Target, stringent starvation protein B from Hydrogenimonas (possibly one domain of it): MIVKLVNSPDFRDMMQAHLKDMIAFLLDEGLAFGLLCNIEHVDFDPPLPSELYEQLPSVTLFMIAGYTFESFELSERKIYFEAGFGPQNFGSVVSMPILAVLQVIVEETPLLINMALPQETEEIQKEKPGEKSSMEAFLSNPENRKFIKKS

Starting design, a 70-residue minibinder: EDRLIRIAERIADSLADRVILEFMREHGSVLHLLSLEIEEEGDNVKITFYFDADGKKITITVRIYVNTDR

A model of the two together, with the target as the first chain:
Amino acid sequence: MIVKLVNSPDFRDMMQAHLKDMIAFLLDEGLAFGLLCNIEHVDFDPPLPSELYEQLPSVTLFMIAGYTFESFELSERKIYFEAGFGPQNFGSVVSMPILAVLQVIVEETPLLINMALPQETEEIQKEKPGEKSSMEAFLSNPENRKFIKKS
Amino acid sequence: EDRLIRIAERIADSLADRVILEFMREHGSVLHLLSLEIEEEGDNVKITFYFDADGKKITITVRIYVNTDR
Repeated sequence: MIVKLVNSPDFRDMMQAHLKDMIAFLLDEGLAFGLLCNIEHVDFDPPLPSELYEQLPSVTLFMIAGYTFESFELSERKIYFEAGFGPQNFGSVVSMPILAVLQVIVEETPLLINMALPQETEEIQKEKPGEKSSMEAFLSNPENRKFIKKS
Repeated sequence: EDRLIRIAERIADSLADRVILEFMREHGSVLHLLSLEIEEEGDNVKITFYFDADGKKITITVRIYVNTDR
């Protein structure tokens, strides 16, 4: 019963909207936050070196503060921000579906917990490889342009 | 690192609940959380969940990594 609920399209839509609203609120308030994310759904542009990407755990906490906060872009369905990785601080633009966010954390407290399960691998594996987590997702997606307020 | 440990302590139970739901969808079995451990592991924090599934002990490890520009 519970799995059917959290796996339903309606539940995903509700959680996506709630996540978007919470993140937008924190951005507007100028408050730093953390995004606990399922890395499997996250794209990096430029791609991370294979060694580094393979070492990332399935759950990654992105701290959205400072420069990363200033770079943050939020659209209807996607998140974009710039971050560094590894001992050499390899720079990359991180992008992910909003639903890849597992929790929104402020000052070590999870304020929002997403229990919606992602659609199974079909959506991720079959749709995205061709676009290759490109910068074009920032600029050319009509839905992103409708909801980009702070850029 | 103390901050990452404190965060892990605050999220561990809800993360376990998510693991349980994902496992149930994938395998059709219910996991029952017996205990968990949180420890530093280099730049990561490791959470080890000890579950029971129909009398079988199952251990699941989740690592939390933080990597920002500054």

The binder meets the site with two elements. Its first helix runs from target Glu108, past Gln103 and Leu117, to the target's N-terminal helix, while its third strand lies beside the target strand containing Val59 and Leu61. Nothing here has been tested at the bench: the structures and all effects on binding are computed.

The first variant changes leucine 15 to serine and aspartate 69 to isoleucine, and is a predicted loss against the start. Binder position 15, in the helix, only grazes the target with either side chain. Loop residue 69 moves from target Ala83 to Met63, a reasonable partner for isoleucine. A polar serine may support the helix less well than leucine, but the two mutations can't be separated.

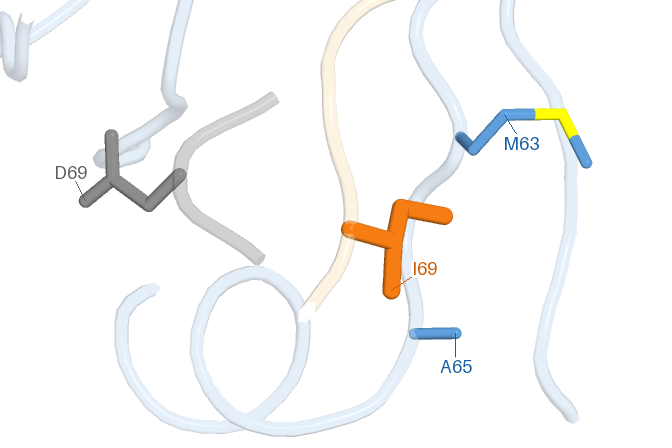
Aspartate 69 to isoleucine near target Met63 and Ala65, with the old binder overlaid on the new pose, the old side chain gray, the new one orange and target residues blue. The close-ups each come from a single predicted structure, whose polar contacts are dashed; the description keeps to bonds found in a majority of the models.

Methionine 24 to glycine, arginine 25 to tyrosine and isoleucine 64 to phenylalanine together are expected to reduce affinity. Binder Arg25 forms a salt bridge with target Glu120 and hydrogen bonds to Asn7 and the Pro118 backbone. Tyrosine keeps a hydrogen bond to Glu120 but has no positive charge to offer. Glycine gives up Met24's contact with target Val3 and tends to destabilize helices. These costs probably outweigh Phe64's firmer contact with target Val59 and Leu61.

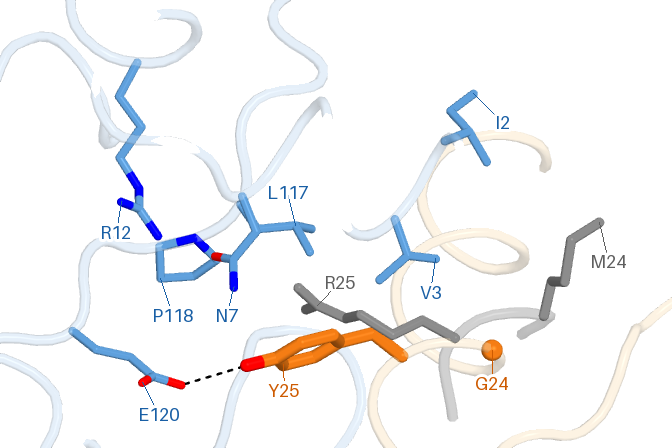
Arginine 25 to tyrosine and methionine 24 to glycine, with target Val3, Asn7, Leu117, Pro118 and Glu120.

With tyrosine 65 to methionine, valine 66 to isoleucine and aspartate 69 to alanine, the binder comes out ahead in the prediction. Met65 loses tyrosine's hydrogen bond to the target Gly86 backbone, but adds contact with Thr60 and backbone pairing with Val59. Ile66 reaches target Met63 as well as Leu61, Ala69 settles against target Ala65, and binder Asn67 gains backbone pairing with Met63. Closer pairing of the two strands is a plausible explanation, though no single mutation can take the credit. All three carry forward in the best design so far.

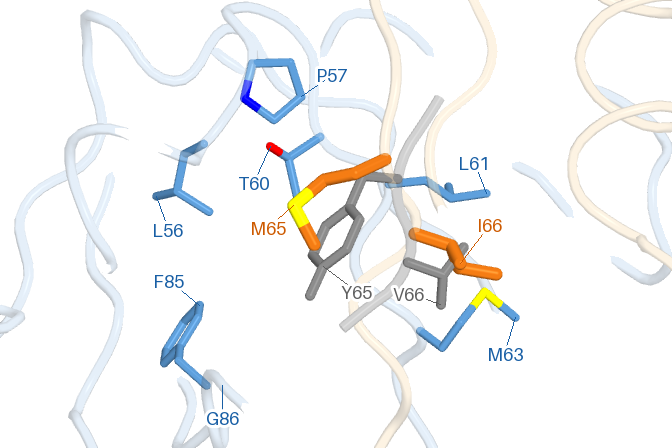
Tyrosine 65 to methionine and valine 66 to isoleucine, with target Leu56, Pro57, Thr60, Leu61 and Met63.

Arginine 18 to lysine makes no clear difference to the prediction, so arginine stays. Both helix side chains hydrogen bond to the backbone of target Asn114 and Ala116, while the nonpolar contact moves from Leu102 to Met115 and Leu117. A long, positively charged donor seems to be enough here.

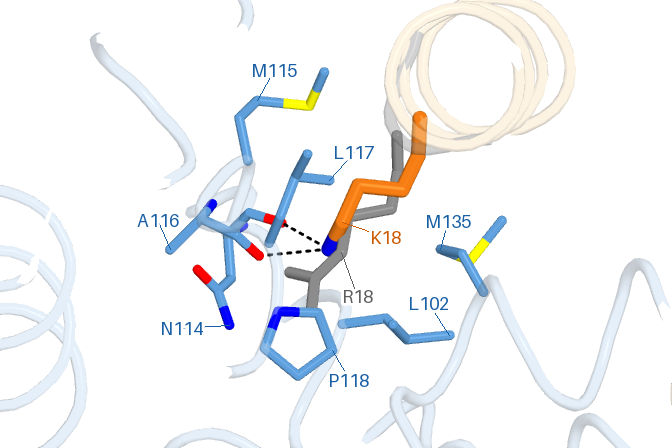
Arginine 18 to lysine, with target Leu102, Asn114, Met115, Ala116 and Leu117.

A variant combining serine 14 to threonine, glutamate 22 to tyrosine and threonine 48 to leucine is predicted to bind far more weakly. Thr14 still meets target Ile113 but loses serine's hydrogen bond to Gln103, perhaps because its extra methyl restricts the hydroxyl. Binder Glu22 rests against target Met135, whereas tyrosine only skims Leu117 and Pro118. Position 48, in the second strand, stays off the interface. Several third-strand contacts also disappear, suggesting a disturbance beyond the mutated sites.

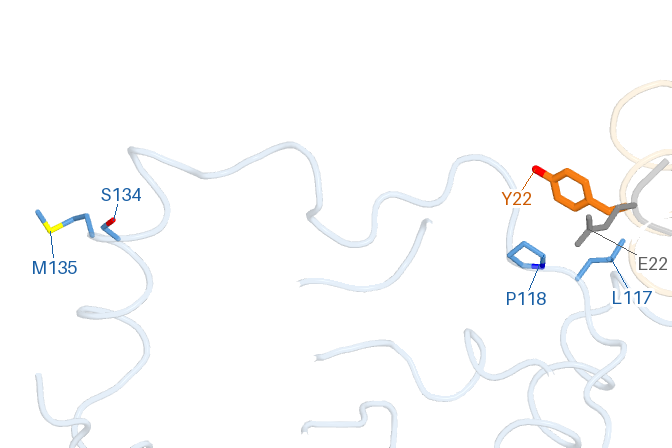
Glutamate 22 to tyrosine, with target Leu117, Pro118, Ser134 and Met135.

Changing arginine 10 to alanine and arginine 63 to lysine is expected to give a weaker binder. Alanine cannot make the hydrogen bond that binder Arg10 donates from the helix to target Thr109. Strand position 63 brushes target Pro57, Ser58 and Val59 either way. That makes position 10 the likelier cause, though it isn't isolated.

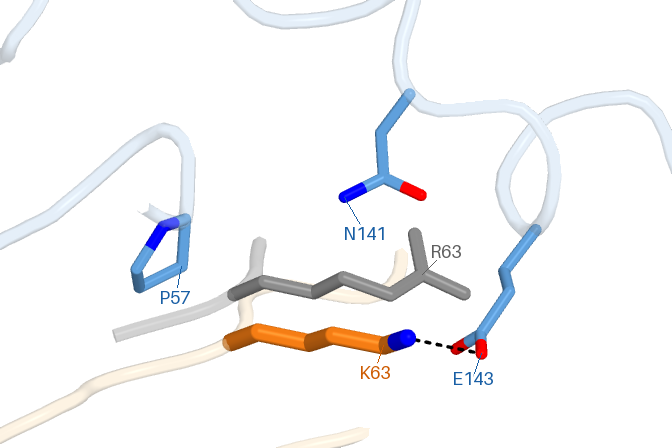
Arginine 63 to lysine, with target Pro57, Asn141 and Glu143.

Asparagine 67 to isoleucine, on its own, is a predicted gain. This strand residue keeps its backbone pairing with target Leu61 and Met63 and its contacts with Phe62 and Phe85, trading a hydrogen bond to the Gly84 backbone for contact with Thr60. Isoleucine favors strands and probably suits those aromatic neighbors better than a polar amide. The binder also repositions: its Arg70 reaches target Tyr67, while its Ile60 and Met65 shed some contacts. Ile67 joins the best design so far.

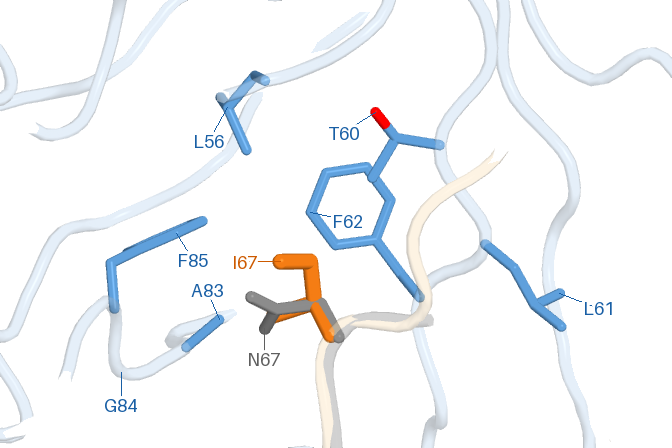
Asparagine 67 to isoleucine, with target Thr60, Leu61, Phe62, Gly84 and Phe85.

Isoleucine 58 to valine leaves predicted binding about the same and is not kept. This part of the binder's third strand has no consistent contact with the target, so removing a methyl group has little to act on.

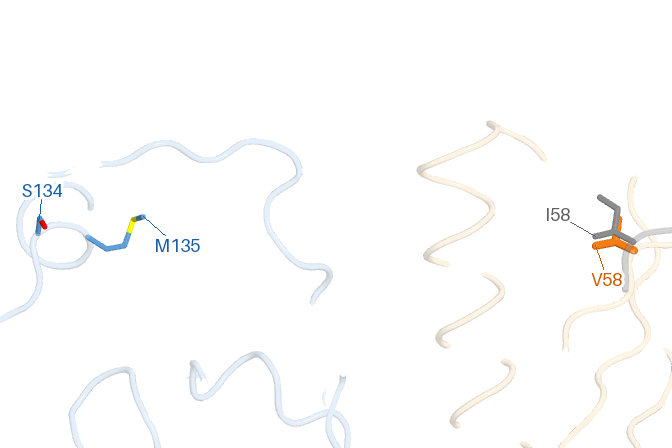
Isoleucine 58 to valine, with target Ser134 and Met135.

The prediction is also level for isoleucine 58 to leucine, which doesn't engage the target either. Binder Leu21 loses contact with target Leu117 at no evident cost. Position 58 seems to tolerate similar aliphatic side chains, and isoleucine remains.

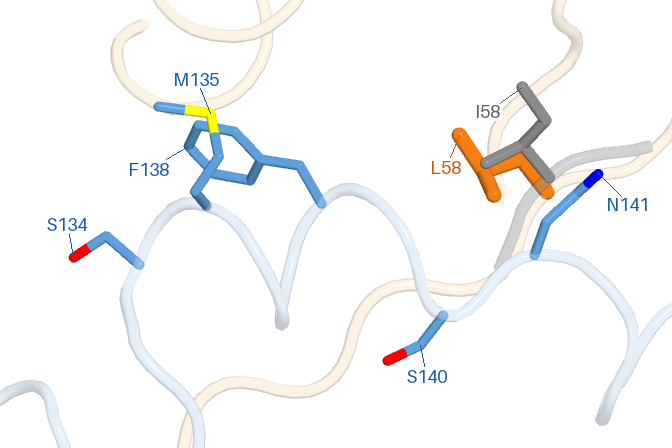
Isoleucine 58 to leucine, with target Met135, Phe138 and Asn141.

Arginine 10 to lysine is expected to leave affinity essentially unchanged, and is not adopted. In the best design so far, Arg10 only brushes target Glu108, Thr109 and Pro110, while lysine hydrogen bonds to Thr109. Either long, basic residue appears adequate, and that bond alone evidently doesn't decide the outcome.

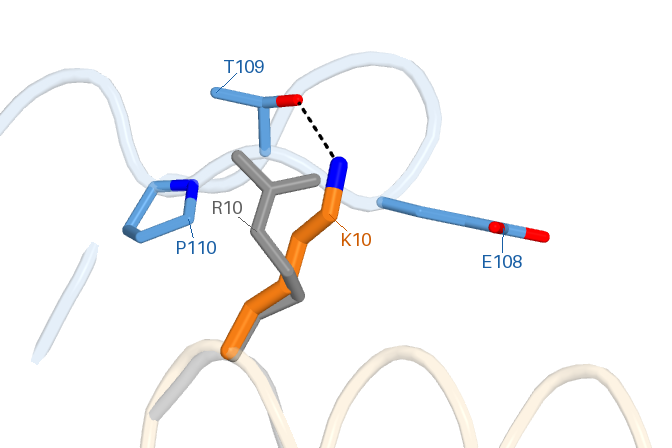
Arginine 10 to lysine, with target Glu108, Thr109 and Pro110.

Serine 14 to lysine with arginine 25 to isoleucine comes out behind in the prediction. Lys14, like threonine before it, keeps target Ile113 but misses the hydrogen bond to Gln103. Ile25 retains only target Val3, giving up the Glu120 salt bridge and the hydrogen bonds to Asn7 and Pro118. The binder sits differently and picks up some nonpolar contacts, which apparently don't replace the polar ones.

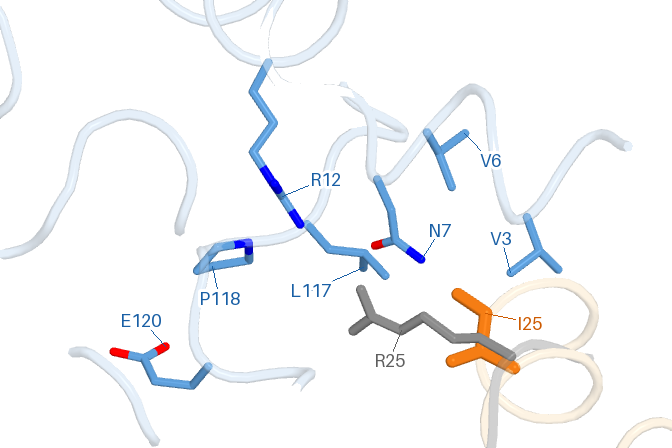
Arginine 25 to isoleucine, with target Val3, Asn7, Leu117, Pro118 and Glu120.

Next come phenylalanine 23 to leucine and isoleucine 66 to tyrosine, and this variant is predicted to bind more weakly. Helix position 23 has no lasting target contact before or after, and Tyr66 meets target Leu61 and Met63 just as isoleucine does. The contacts don't explain the result, though a bulky ring may fit this strand position less well.

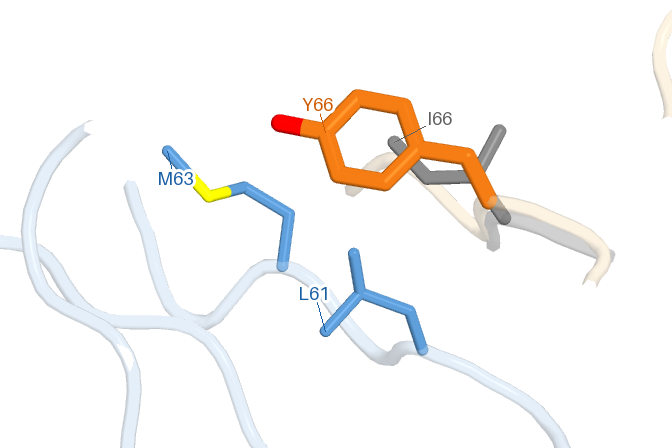
Isoleucine 66 to tyrosine, with target Leu61 and Met63.

Combining leucine 21 to valine, arginine 25 to tyrosine and isoleucine 66 to phenylalanine gives a predicted loss. Binder Leu21 spans target Ile2, Val6, Met115 and Leu117, but the shorter valine reaches only Met115. Tyr25 lies against target Val3, Asn7 and Leu117 without arginine's hydrogen bonds or salt bridge. Phe66 keeps the same partners as isoleucine, while binder Arg70 lets go of target Tyr67 and Thr68. Any of the three mutations could contribute.

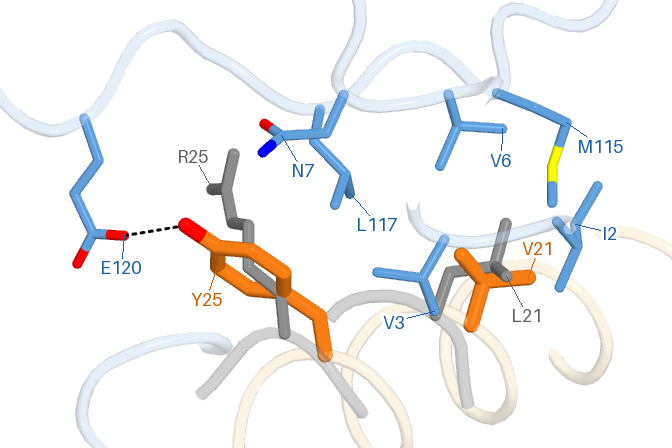
Arginine 25 to tyrosine and leucine 21 to valine, with target Ile2, Val6, Asn7, Met115, Leu117 and Glu120.

For leucine 15 to isoleucine, predicted affinity holds steady, so leucine stays. It lightly touches target Leu36, Leu102 and Gln103, and isoleucine grazes only Leu36. Alongside the earlier serine variant, this is consistent with a peripheral position where nonpolar bulk matters more than exact shape.

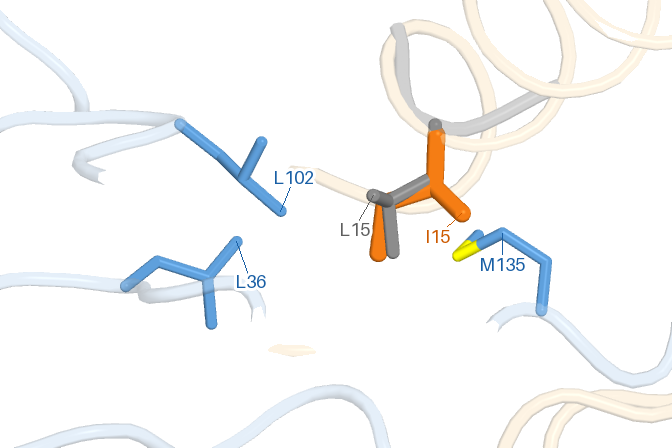
Leucine 15 to isoleucine, with target Leu36, Leu102 and Met135.

Phenylalanine 23 to tyrosine together with threonine 68 to glutamate is expected to enhance affinity. Tyr23 makes a glancing contact with target Leu139 that phenylalanine lacks, and loop residue 68 skims target Met63 as before. Binder Ile67 also gains contact with target Leu56. These small changes don't clearly account for the gain or show which mutation is responsible. Both become part of the best design so far.

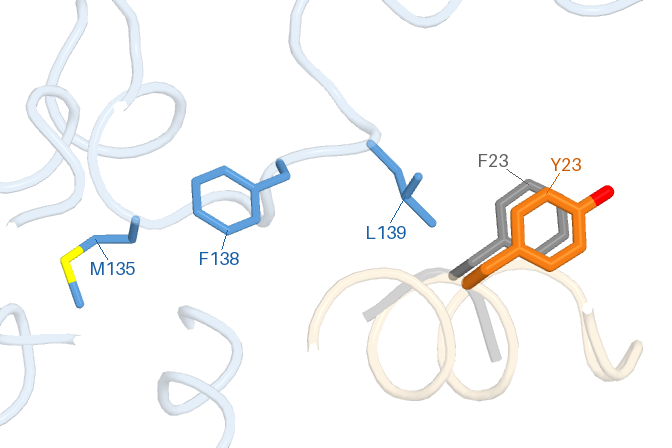
Phenylalanine 23 to tyrosine, with target Met135, Phe138 and Leu139.

Reversing a charge with lysine 56 to glutamate has no appreciable predicted effect and is not retained. Neither side chain at this third-strand position holds a contact with the target, which is probably why its charge matters so little.

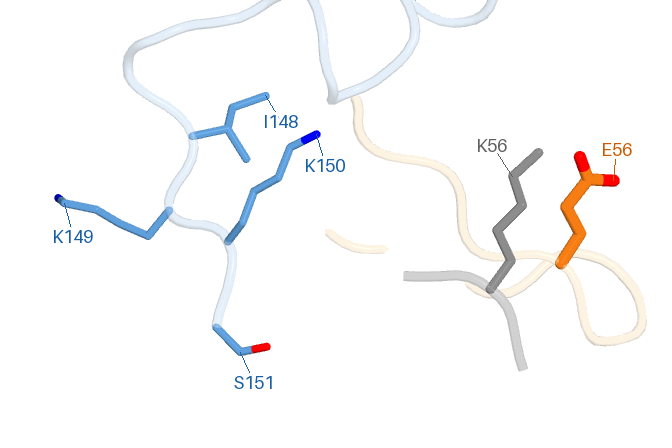
Lysine 56 to glutamate, with target Ile148, Lys149, Lys150 and Ser151.

Next door, lysine 57 to glutamate comes out even in the prediction, and lysine is kept. Lysine stays clear of the target, and glutamate just reaches Ile148 without forming a salt bridge to the lysines at the target's C-terminus.

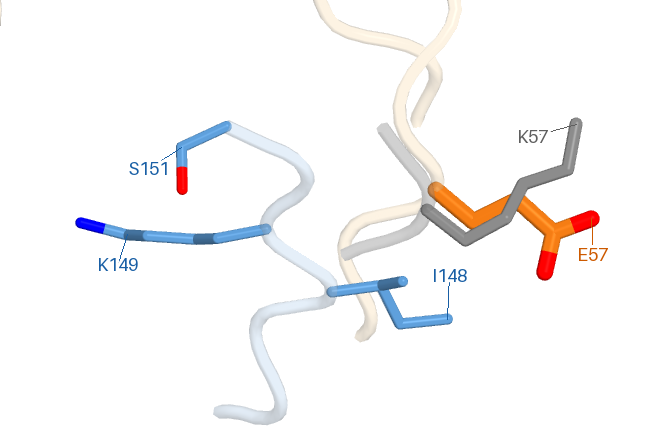
Lysine 57 to glutamate, with target Ile148, Lys149 and Ser151.

Isoleucine 7 to valine plus arginine 70 to glutamine is expected to bind about as well as the best design so far, and neither is taken up. In the helix, the smaller Val7 keeps target Glu108 but loses Leu61. At the binder's C-terminus, Gln70 preserves arginine's contacts with target Tyr67, Ala83 and Gly84 and its backbone hydrogen bond to Thr68, and adds backbone pairing with Tyr67. The effects may cancel, or both may be small.

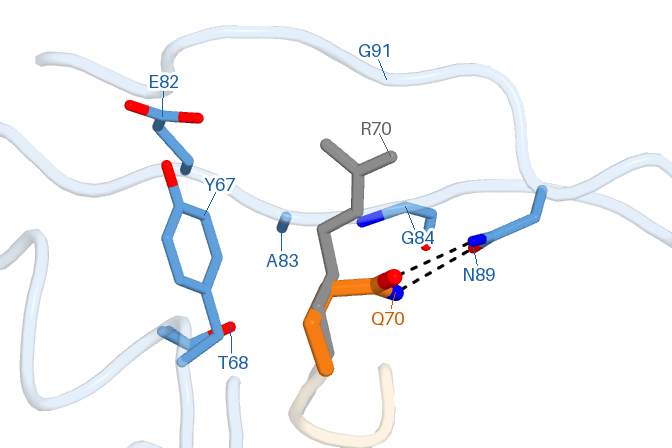
Arginine 70 to glutamine, with target Tyr67, Thr68, Ala83 and Gly84.

The best design overall carries Tyr23, Met65, Ile66, Ile67, Glu68 and Ala69. It is predicted to bind far more tightly than the start, with a confidently modelled interface.

Final sequence: EDRLIRIAERIADSLADRVILEYMREHGSVLHLLSLEIEEEGDNVKITFYFDADGKKITITVRIMIIEAR

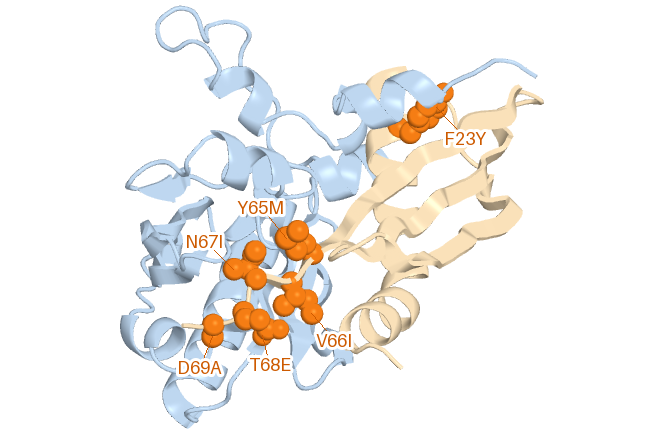
The whole final complex, with the target pale blue, the binder pale orange and side chains that differ from the start as orange spheres.

For this target, the predictions favor a binder strand that pairs with the backbone at target Leu61 and Met63 and covers the neighboring surface with nonpolar side chains. The clearest evidence is for isoleucine at binder position 67, against target Phe62 and Phe85. Met65, Ile66 and Ala69 are favored as a group, and Tyr23 and Glu68 as a pair whose role is unclear.

Along the binder helix, the predictions favor keeping serine at 14 for target Gln103, leucine at 21 for the patch around Ile2, Val6 and Leu117, and arginine at 25 for Glu120, Asn7 and the Pro118 backbone. Arginine or lysine serves at positions 10 and 18. Binder Arg6 and Ile11 hold their contacts with target Glu108 and Leu36, though neither is varied here, and positions 56 to 58 contribute little directly.

The changes to avoid are larger side chains at 14, uncharged ones at 25, aromatics at 66, and shortening residues 10, 21 or 24. Each appears only in variants predicted to bind more weakly, but always alongside other mutations, so these cautions are less certain than the preference for Ile67.